The target was the small subunit of exodeoxyribonuclease 7 from Planctomycetota, part of an enzyme that degrades single-stranded DNA. Its site lay mainly along helices and combined aliphatic and aromatic side chains with charged ones.

Target sequence: MAKKPASTDSNPAAELSSDPSIARLGYEDAIRELEHLVESIERGDVGLEASLAAYKKGEQLLRHCKGLLDRAELTVREMSLAEAEQSAG

The starting minibinder, of 91 residues, was: DSSEESEAEELLDFIEFRLFLAQGIRIVRNNPNGRELFRELAREFKRKVRRRGSPGFIELFRELAEALRKDEGDPDARILLEFIEEVLSDD

Folding the sequences together gives this model.
């Protein structure tokens, strides 16, 4: 299988090493920070460059929250699948 | 099984909408082609909303539009209204 880690698709670990402070946040803390960032951009309290940085951080926080929800859903499905495997077994 | 997860996903979609809208207004104000970019982003968001089948968001957006119409003199309110109406449109 041809592998091109420098291509535009799923990317190398350098992008996965994005902000570790976000990776440590629980769901509620991430939501609070996300709402704070949105309010900051809405008010225009920061210049355009800072608002772009805030937007990028907001996208990272959104991804983190979605990942937490996806993991919770997968855990429930794994429990159901394990029960089905025991049946089929 | 889907009730709490559905509410959490709707909250994230609403926050994503707010984030996107706030930055869209900044782009429109600082770009001569910003309105065209704004419309393109609105179509992408509209597809997301339609795929999820979330009628509660449609009602929320209508209420937001009504509140924004009370601020007729605010130019940001007019930009927001244009965006919300694009999201609510059927085409």
């Amino acid at each position: 299988m041809a592998k091109k880690p420098a291509s535009t698709d799923s990317n190398p670990a350098a992008e996965l090493s994005s902000d570790p402070s976000i990776a440590r946040l629980g769901y509620e803390d991430a939501i609070r920070e996300l709402e704070h960032l949105v309010e900051s951009i809405e008010r225009g309290d920061v210049g355009l460059e800072a608002s772009l940085a805030a937007y990028k951080k907001g996208e990272q926080l959104l991804r983190h929250c979605k990942g937490l929800l996806d993991r919770a859903e997968l855990t429930v499905r794994e429990m159901s699948l394990a029960e089905a495997e025991q049946s089929a077994g | 099984d889907s009730s709490e997860e559905s509410e959490a996903e709707e909250l994230l979609d609403f926050i994503e909408f707010r984030l996107f809208l706030a930055q869209g207004i900044r782009i429109v104000r600082n770009n001569p082609n910003g309105r065209e970019l704004f419309r393109e982003l609105a179509r992408e968001f509209k597809r997301k909303v339609r795929r999820r089948g979330s009628p509660g968001f449609i009602e929320l957006f209508r209420e937001l539009a009504e509140a924004l119409r009370k601020d007729e003199g605010d130019p940001d309110a007019r930009i927001l209204l244009e965006f919300i109406e694009e999201v609510l449109s059927d085409d």

Every structure and outcome described here was computed rather than measured. Mutations refer to the binder, and each candidate was made from, and compared with, the running best. Initially this was the starting design, which the model could not place reliably on the target, so its residues had no assignable contacts.

The first candidate combined E5Y, L12P and I15V in helix 1. It ranked lower, and its placement remained uncertain. Proline within a helix removes a backbone hydrogen bond, which may have contributed.

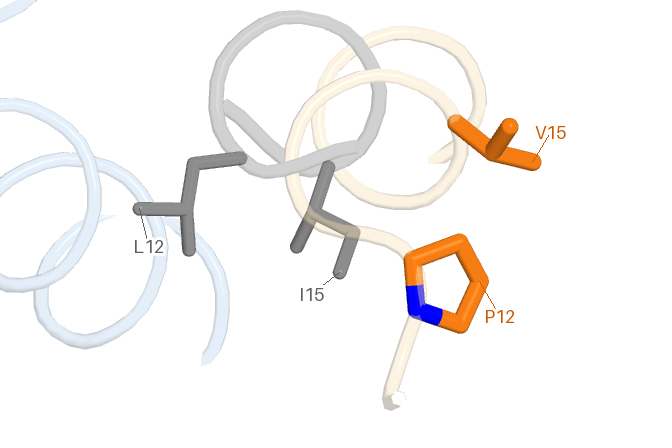
L12P and I15V, with the old binder laid onto the new pose and no target residue in range; close-ups show old side chains in gray, new ones in orange and target residues in blue. Throughout, dashed lines are the polar contacts of just the one model drawn; the text goes by what most predictions agree on, which may be fewer bonds.

L11F and E16L enlarged one hydrophobic side chain of helix 1 and made an acidic position nonpolar. Predicted affinity decreased. The added greasy surface produced no dependable pose.

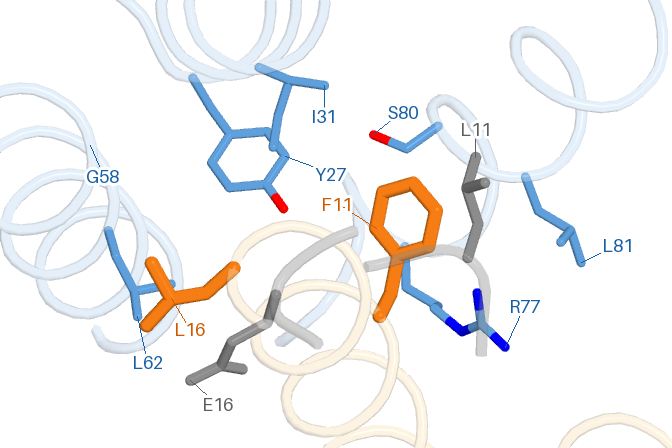
L11F and E16L near target Y27, I31 and L62, with the old binder laid onto the new pose.

E9D and L19V each shortened a side chain in the same helix. This candidate was less likely to bind, by the model, and again lacked a defined interface. Both replacements favor helices less than the originals, a possible cost.

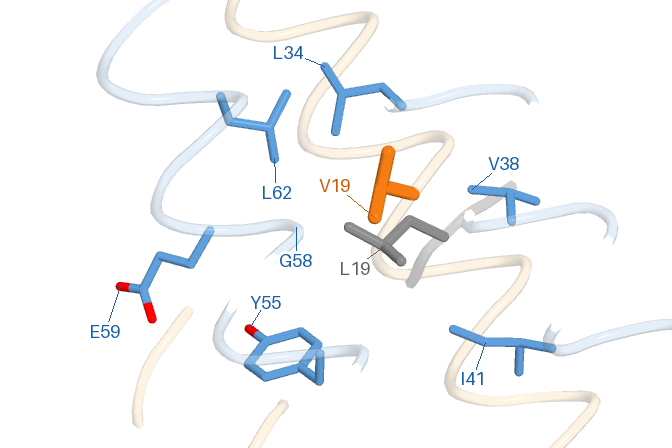
L19V with target V38, Y55 and L62.

L12F, L19Q and A22P introduced an aromatic ring, an amide and a proline along helix 1. The candidate ranked lower. With its position unresolved, a kinked helix could not be distinguished from a loss of hydrophobic packing.

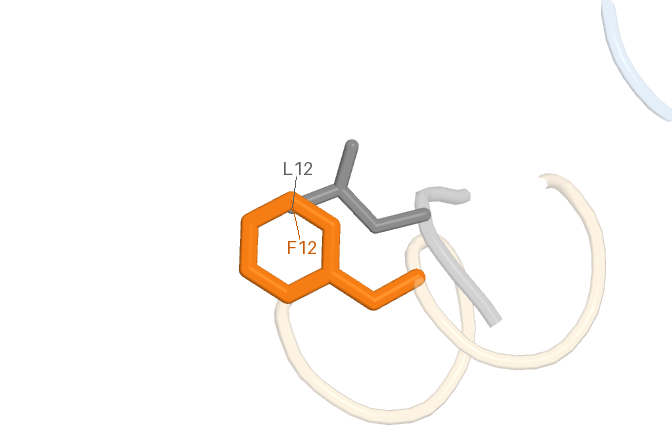
L12F, with the old binder laid onto the new pose and no target residue in range.

A8D added a charge to helix 1, while I15V removed a methyl group. The pair was predicted to diminish binding, and no reliable contacts emerged to explain why.

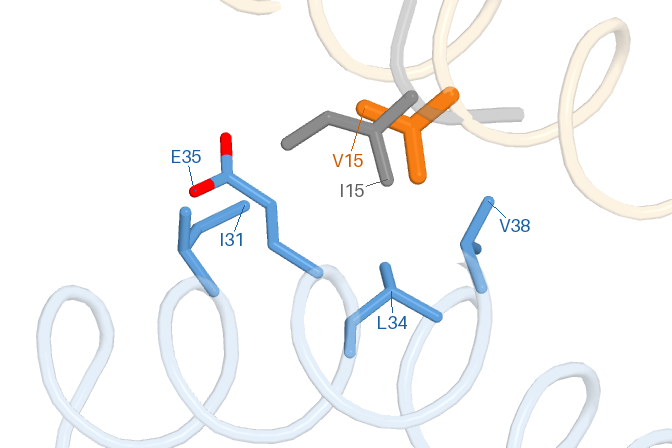
I15V beside target I31, L34, E35 and V38.

E9K and E16L reversed one negative charge on helix 1 and removed another. Predicted affinity fell, with the binder still not convincingly docked. Making the helix less acidic was evidently insufficient in itself.

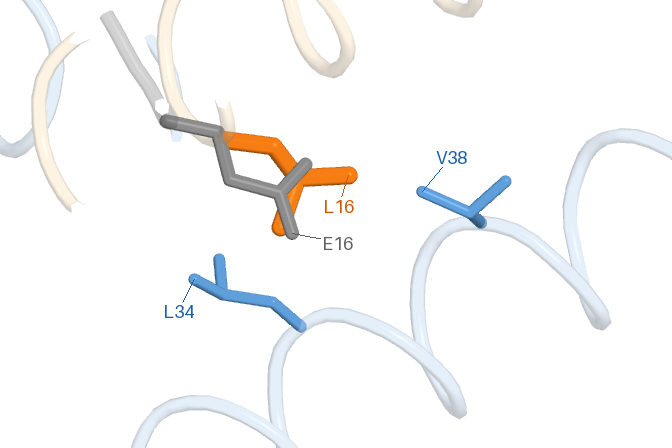
E16L near target L34 and V38, with the old binder laid onto the new pose.

L12F and L19M exchanged two leucines for other hydrophobic residues, accompanied by N30H at the end of helix 1. This candidate ranked below the running best and offered no trustworthy pose to interpret.

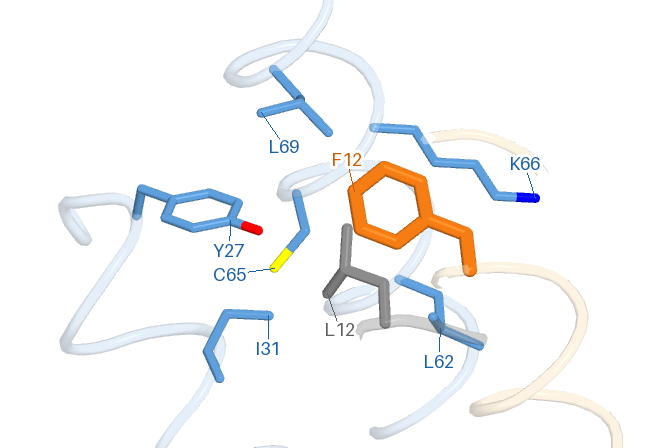
L12F among target L62, C65, K66 and L69.

E16R reversed a charge in helix 1, and A22V put a branched residue in place of a small one. The model judged binding less likely and left the pose unsettled. The starting design remained the running best.

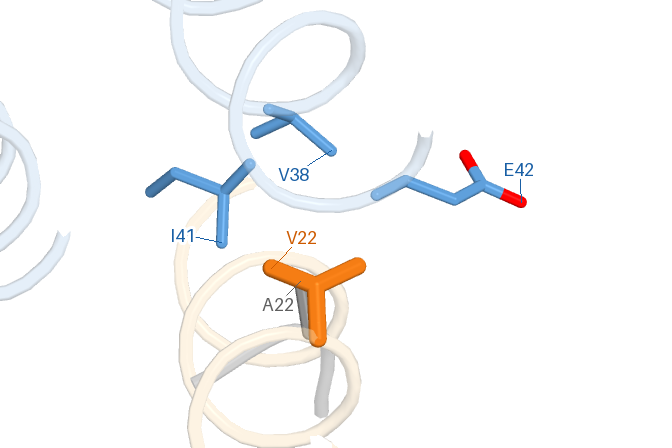
A22V with target V38, I41 and E42.

E5R reversed a charge near the beginning of helix 1, and K46A shortened a lysine in helix 2. The candidate ranked higher and became the running best. A defined interface appeared, in which binder R5 formed salt bridges with target D70 and E73, lay against target L69 and hydrogen-bonded to its backbone. Binder A46 made no persistent contact. Replacing an acid with a base opposite an acidic patch was the likelier cause, although the mutations were not separated.

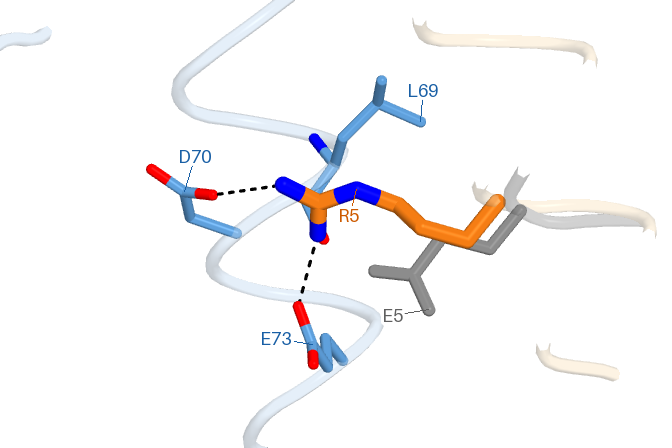
E5R with target L69, D70 and E73.

The next candidate carried D1E, F20I and A22V. Binder D1, in the terminal loop, had grazed target V76. In helix 1, F20 had brushed target Y55, and A22 had rested against target I41 and E42. The modelled interface deteriorated, and the pose became unreliable again. Valine may have crowded a space suited to alanine, though the other mutations could have contributed.

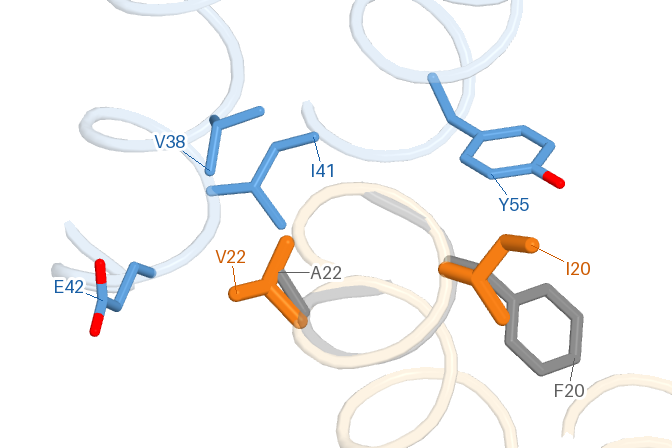
A22V and F20I with target V38, I41, E42 and Y55.

L11T and Q23L altered two contacting residues of helix 1. Binder L11 had packed against target I31, while Q23 had hydrogen-bonded to target S51 and lain against it and Y55. The ranking was essentially unchanged, and neither mutation was retained. Binder T11 lost the contact, whereas L23 gave up the hydrogen bond but reached target L52 as well as S51 and Y55. A loss and a gain in hydrophobic packing may have cancelled.

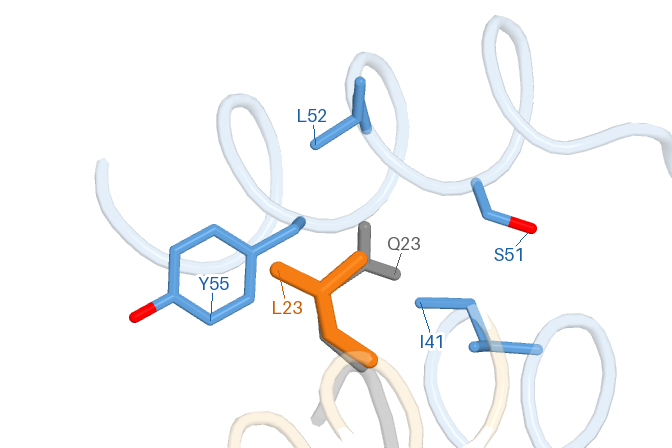
Q23L with target I41, S51, L52 and Y55.

Q23L returned with E4P and F17I, at two helix 1 positions that had no lasting contact with the target. Predicted affinity increased, and all three were carried forward. Binder L23 again nestled against target S51, L52 and Y55, while P4 and I17 stayed clear. Binder R26 lost a hydrogen bond to the backbone of target V46. Leucine plausibly suited this largely nonpolar patch better than glutamine, but effects of the other mutations on the binder's fold could not be excluded.

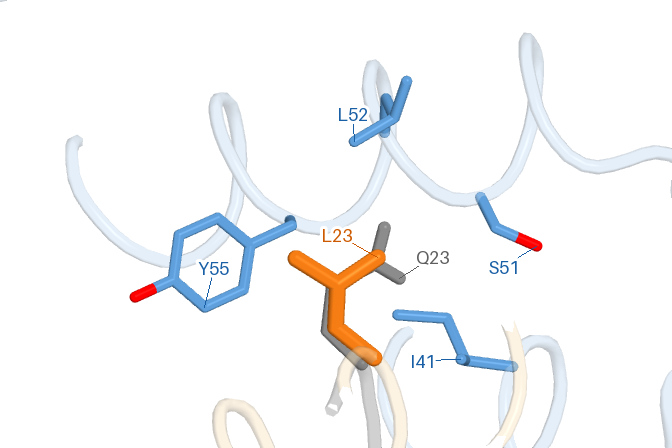
Q23L beside target S51, L52 and Y55.

R5E was then combined with E16L. Binder R5 had paired with target D70 and E73 and packed against L69; binder E16 had formed a salt bridge with target K66 and touched L62. The candidate ranked far lower. Binder E5 only skimmed target E73, and L16 kept the contact with target L62 without the charge pair. New packing between binder L12 and target L69 did not compensate. The likely cause was the loss of salt bridges at both positions, compounded by placing an acid opposite acids.

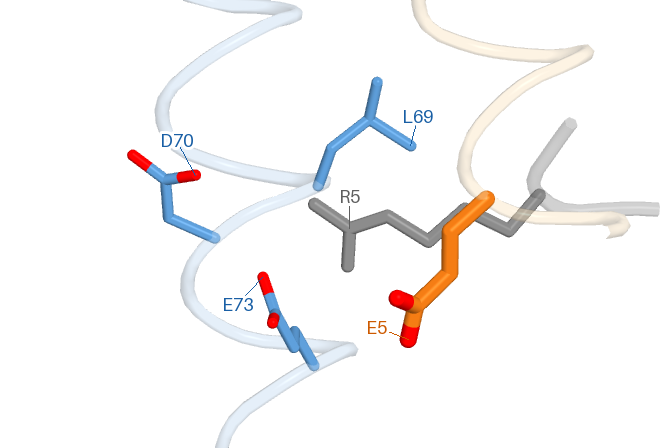
R5E with target L69, D70 and E73.

L41F in helix 2 and E86I in helix 4 replaced residues that had not consistently reached the target. The modelled interface improved, giving a new running best. Binder F41 now packed against target Y55, while I86 remained out of contact. The larger ring probably let helix 2 help cover a tyrosine already engaged by helix 1, although its contribution was not isolated.

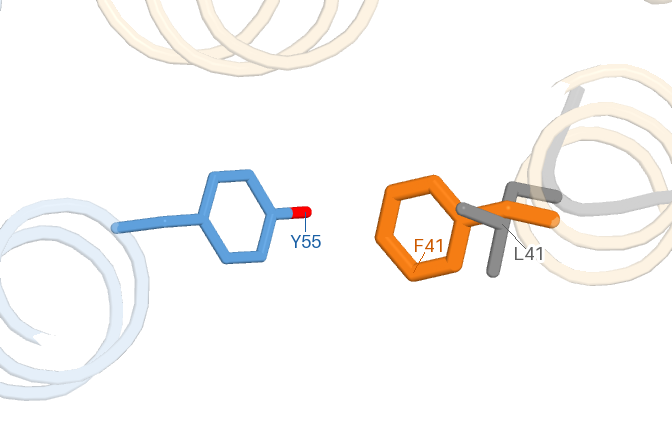
L41F with target Y55.

E66V in helix 3 and P75A in helix 4 also changed residues without stable target contacts. Predicted affinity stayed about level, and the pair was not kept. Neither replacement engaged the target, consistent with their lying outside the interface.

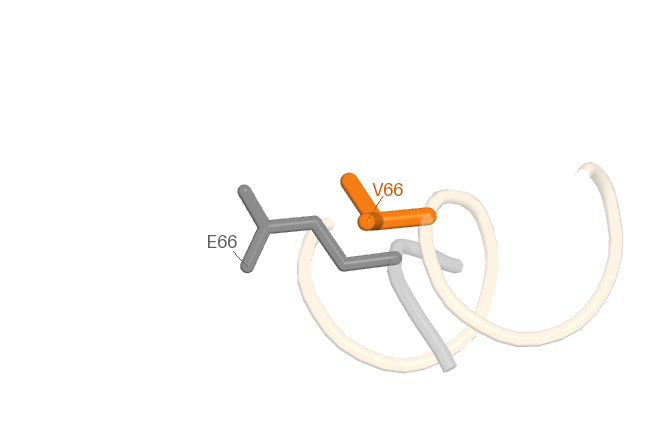
E66V, with no target residue near enough to be drawn.

S3P changed a noncontacting loop residue, and L19W enlarged a helix 1 leucine that had sat against target V38, Y55 and G58. By the model, this candidate was far less likely to bind, and it could no longer be placed with confidence. Target glycine leaves a hollow that leucine can occupy, but tryptophan was probably too bulky for it. An effect of the proline remained possible.

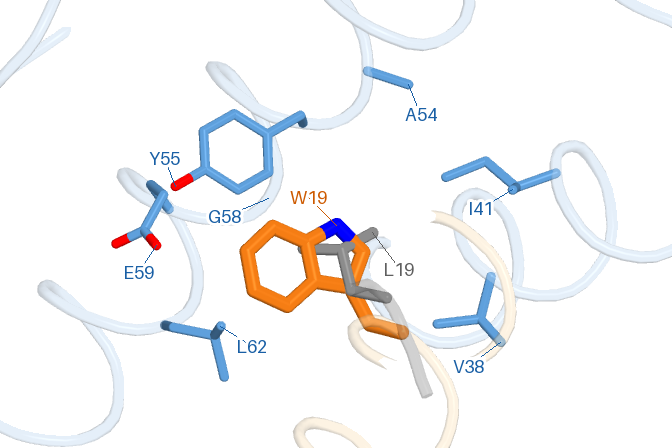
L19W among target V38, Y55, G58 and L62.

E16A was tested with N33E and D91Q, both at loop positions without steady contacts. Binder E16 had paired with target K66 and packed against L62. The candidate ranked lower. Alanine still touched target L62 but could not form the salt bridge. Binder L12 also lost its contact with target K66, and the hydrogen bond from binder R26 shifted from the backbone of target I41 to that of V46. Losing the charge pair may have loosened the helix.

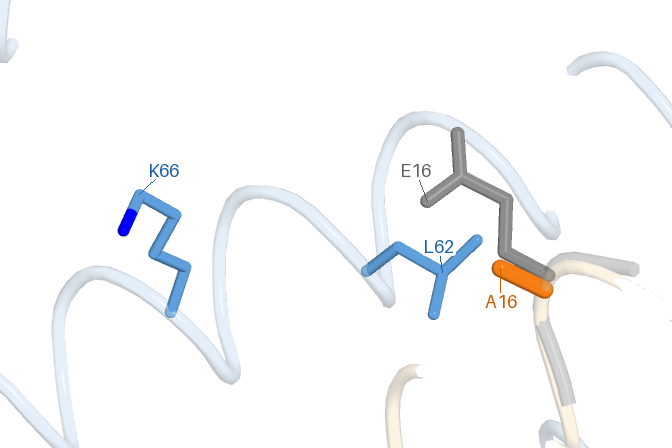
E16A with target L62 and K66.

E16A appeared again, removing the same partner of target K66, now with R29N in helix 1 and L37Q in helix 2, where neither original residue held a target contact. These mutations were predicted to diminish binding. Binder A16 retained packing on target L62, and I15 gained it, but the salt bridge was lost, as was the bond from binder R26 to the backbone of target I41. A repeated decline with different companion mutations pointed toward a need for the glutamate.

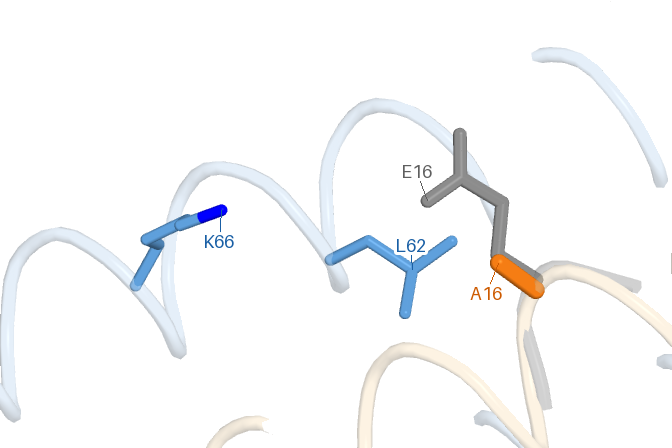
E16A alongside target L62 and K66.

S6A in helix 1 was paired with D91Q at the C-terminus, neither position having had a sustained target contact. The candidate ranked higher and became the running best. Neither new residue engaged the target steadily, and binder I15 lost its packing against target I31, so the contacts did not explain the gain. Alanine may have stabilized the helix next to binder R5.

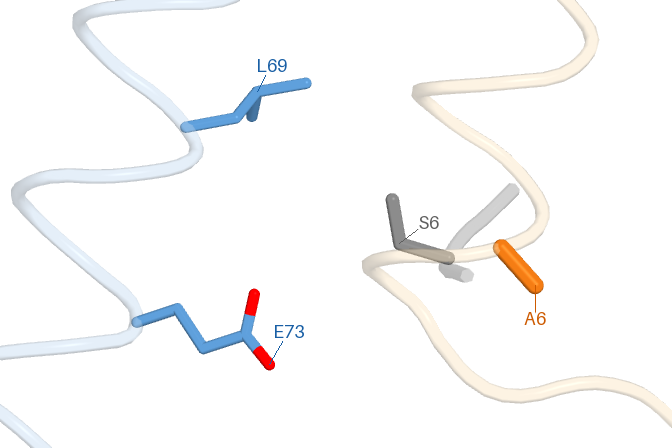
S6A near target L69 and E73.

This last candidate was the overall best, ranking far above the start with a confidently predicted interface. It carried E4P, E5R, S6A, F17I, Q23L, L41F, K46A, E86I and D91Q.

Final sequence: DSSPRAEAEELLDFIEIRLFLALGIRIVRNNPNGRELFREFAREFARKVRRRGSPGFIELFRELAEALRKDEGDPDARILLEFIEIVLSDQ

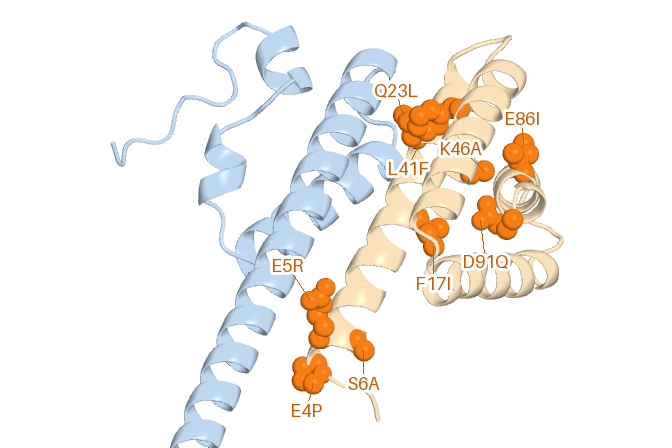
The final complex, with the target in pale blue, the binder in pale orange and side chains differing from the start as orange spheres.

The predictions favored a binder that laid one long helix along the site, with a hydrophobic face flanked by complementary charges. Binder A8 met target L69; L12 met target L62, C65 and K66; and I15 met target L34. Further along, a moderately sized L19 fitted against target V38, Y55 and G58, and a small A22 against target I41 and E42. Binder L23 covered target S51, L52 and Y55, supported by I27 on target L48 and the aromatic F41 of helix 2 on target Y55.

Among charged residues, the best-supported preferences were arginine at binder position 5, opposite target D70 and E73, and glutamate at position 16, opposite target K66. Binder D13 also paired with target K66, R18 with target E42 and K48 with target E59, while R26 hydrogen-bonded to the backbone of target I41. Binder R52 remained near the like charge of target K66, a possible liability that went untested. Although mutations always came in combination, the predictions argued against an acid at binder position 5, loss of the acid at 16, a much bulkier residue at 19, branching at 22 and proline in the middle of the binding helix.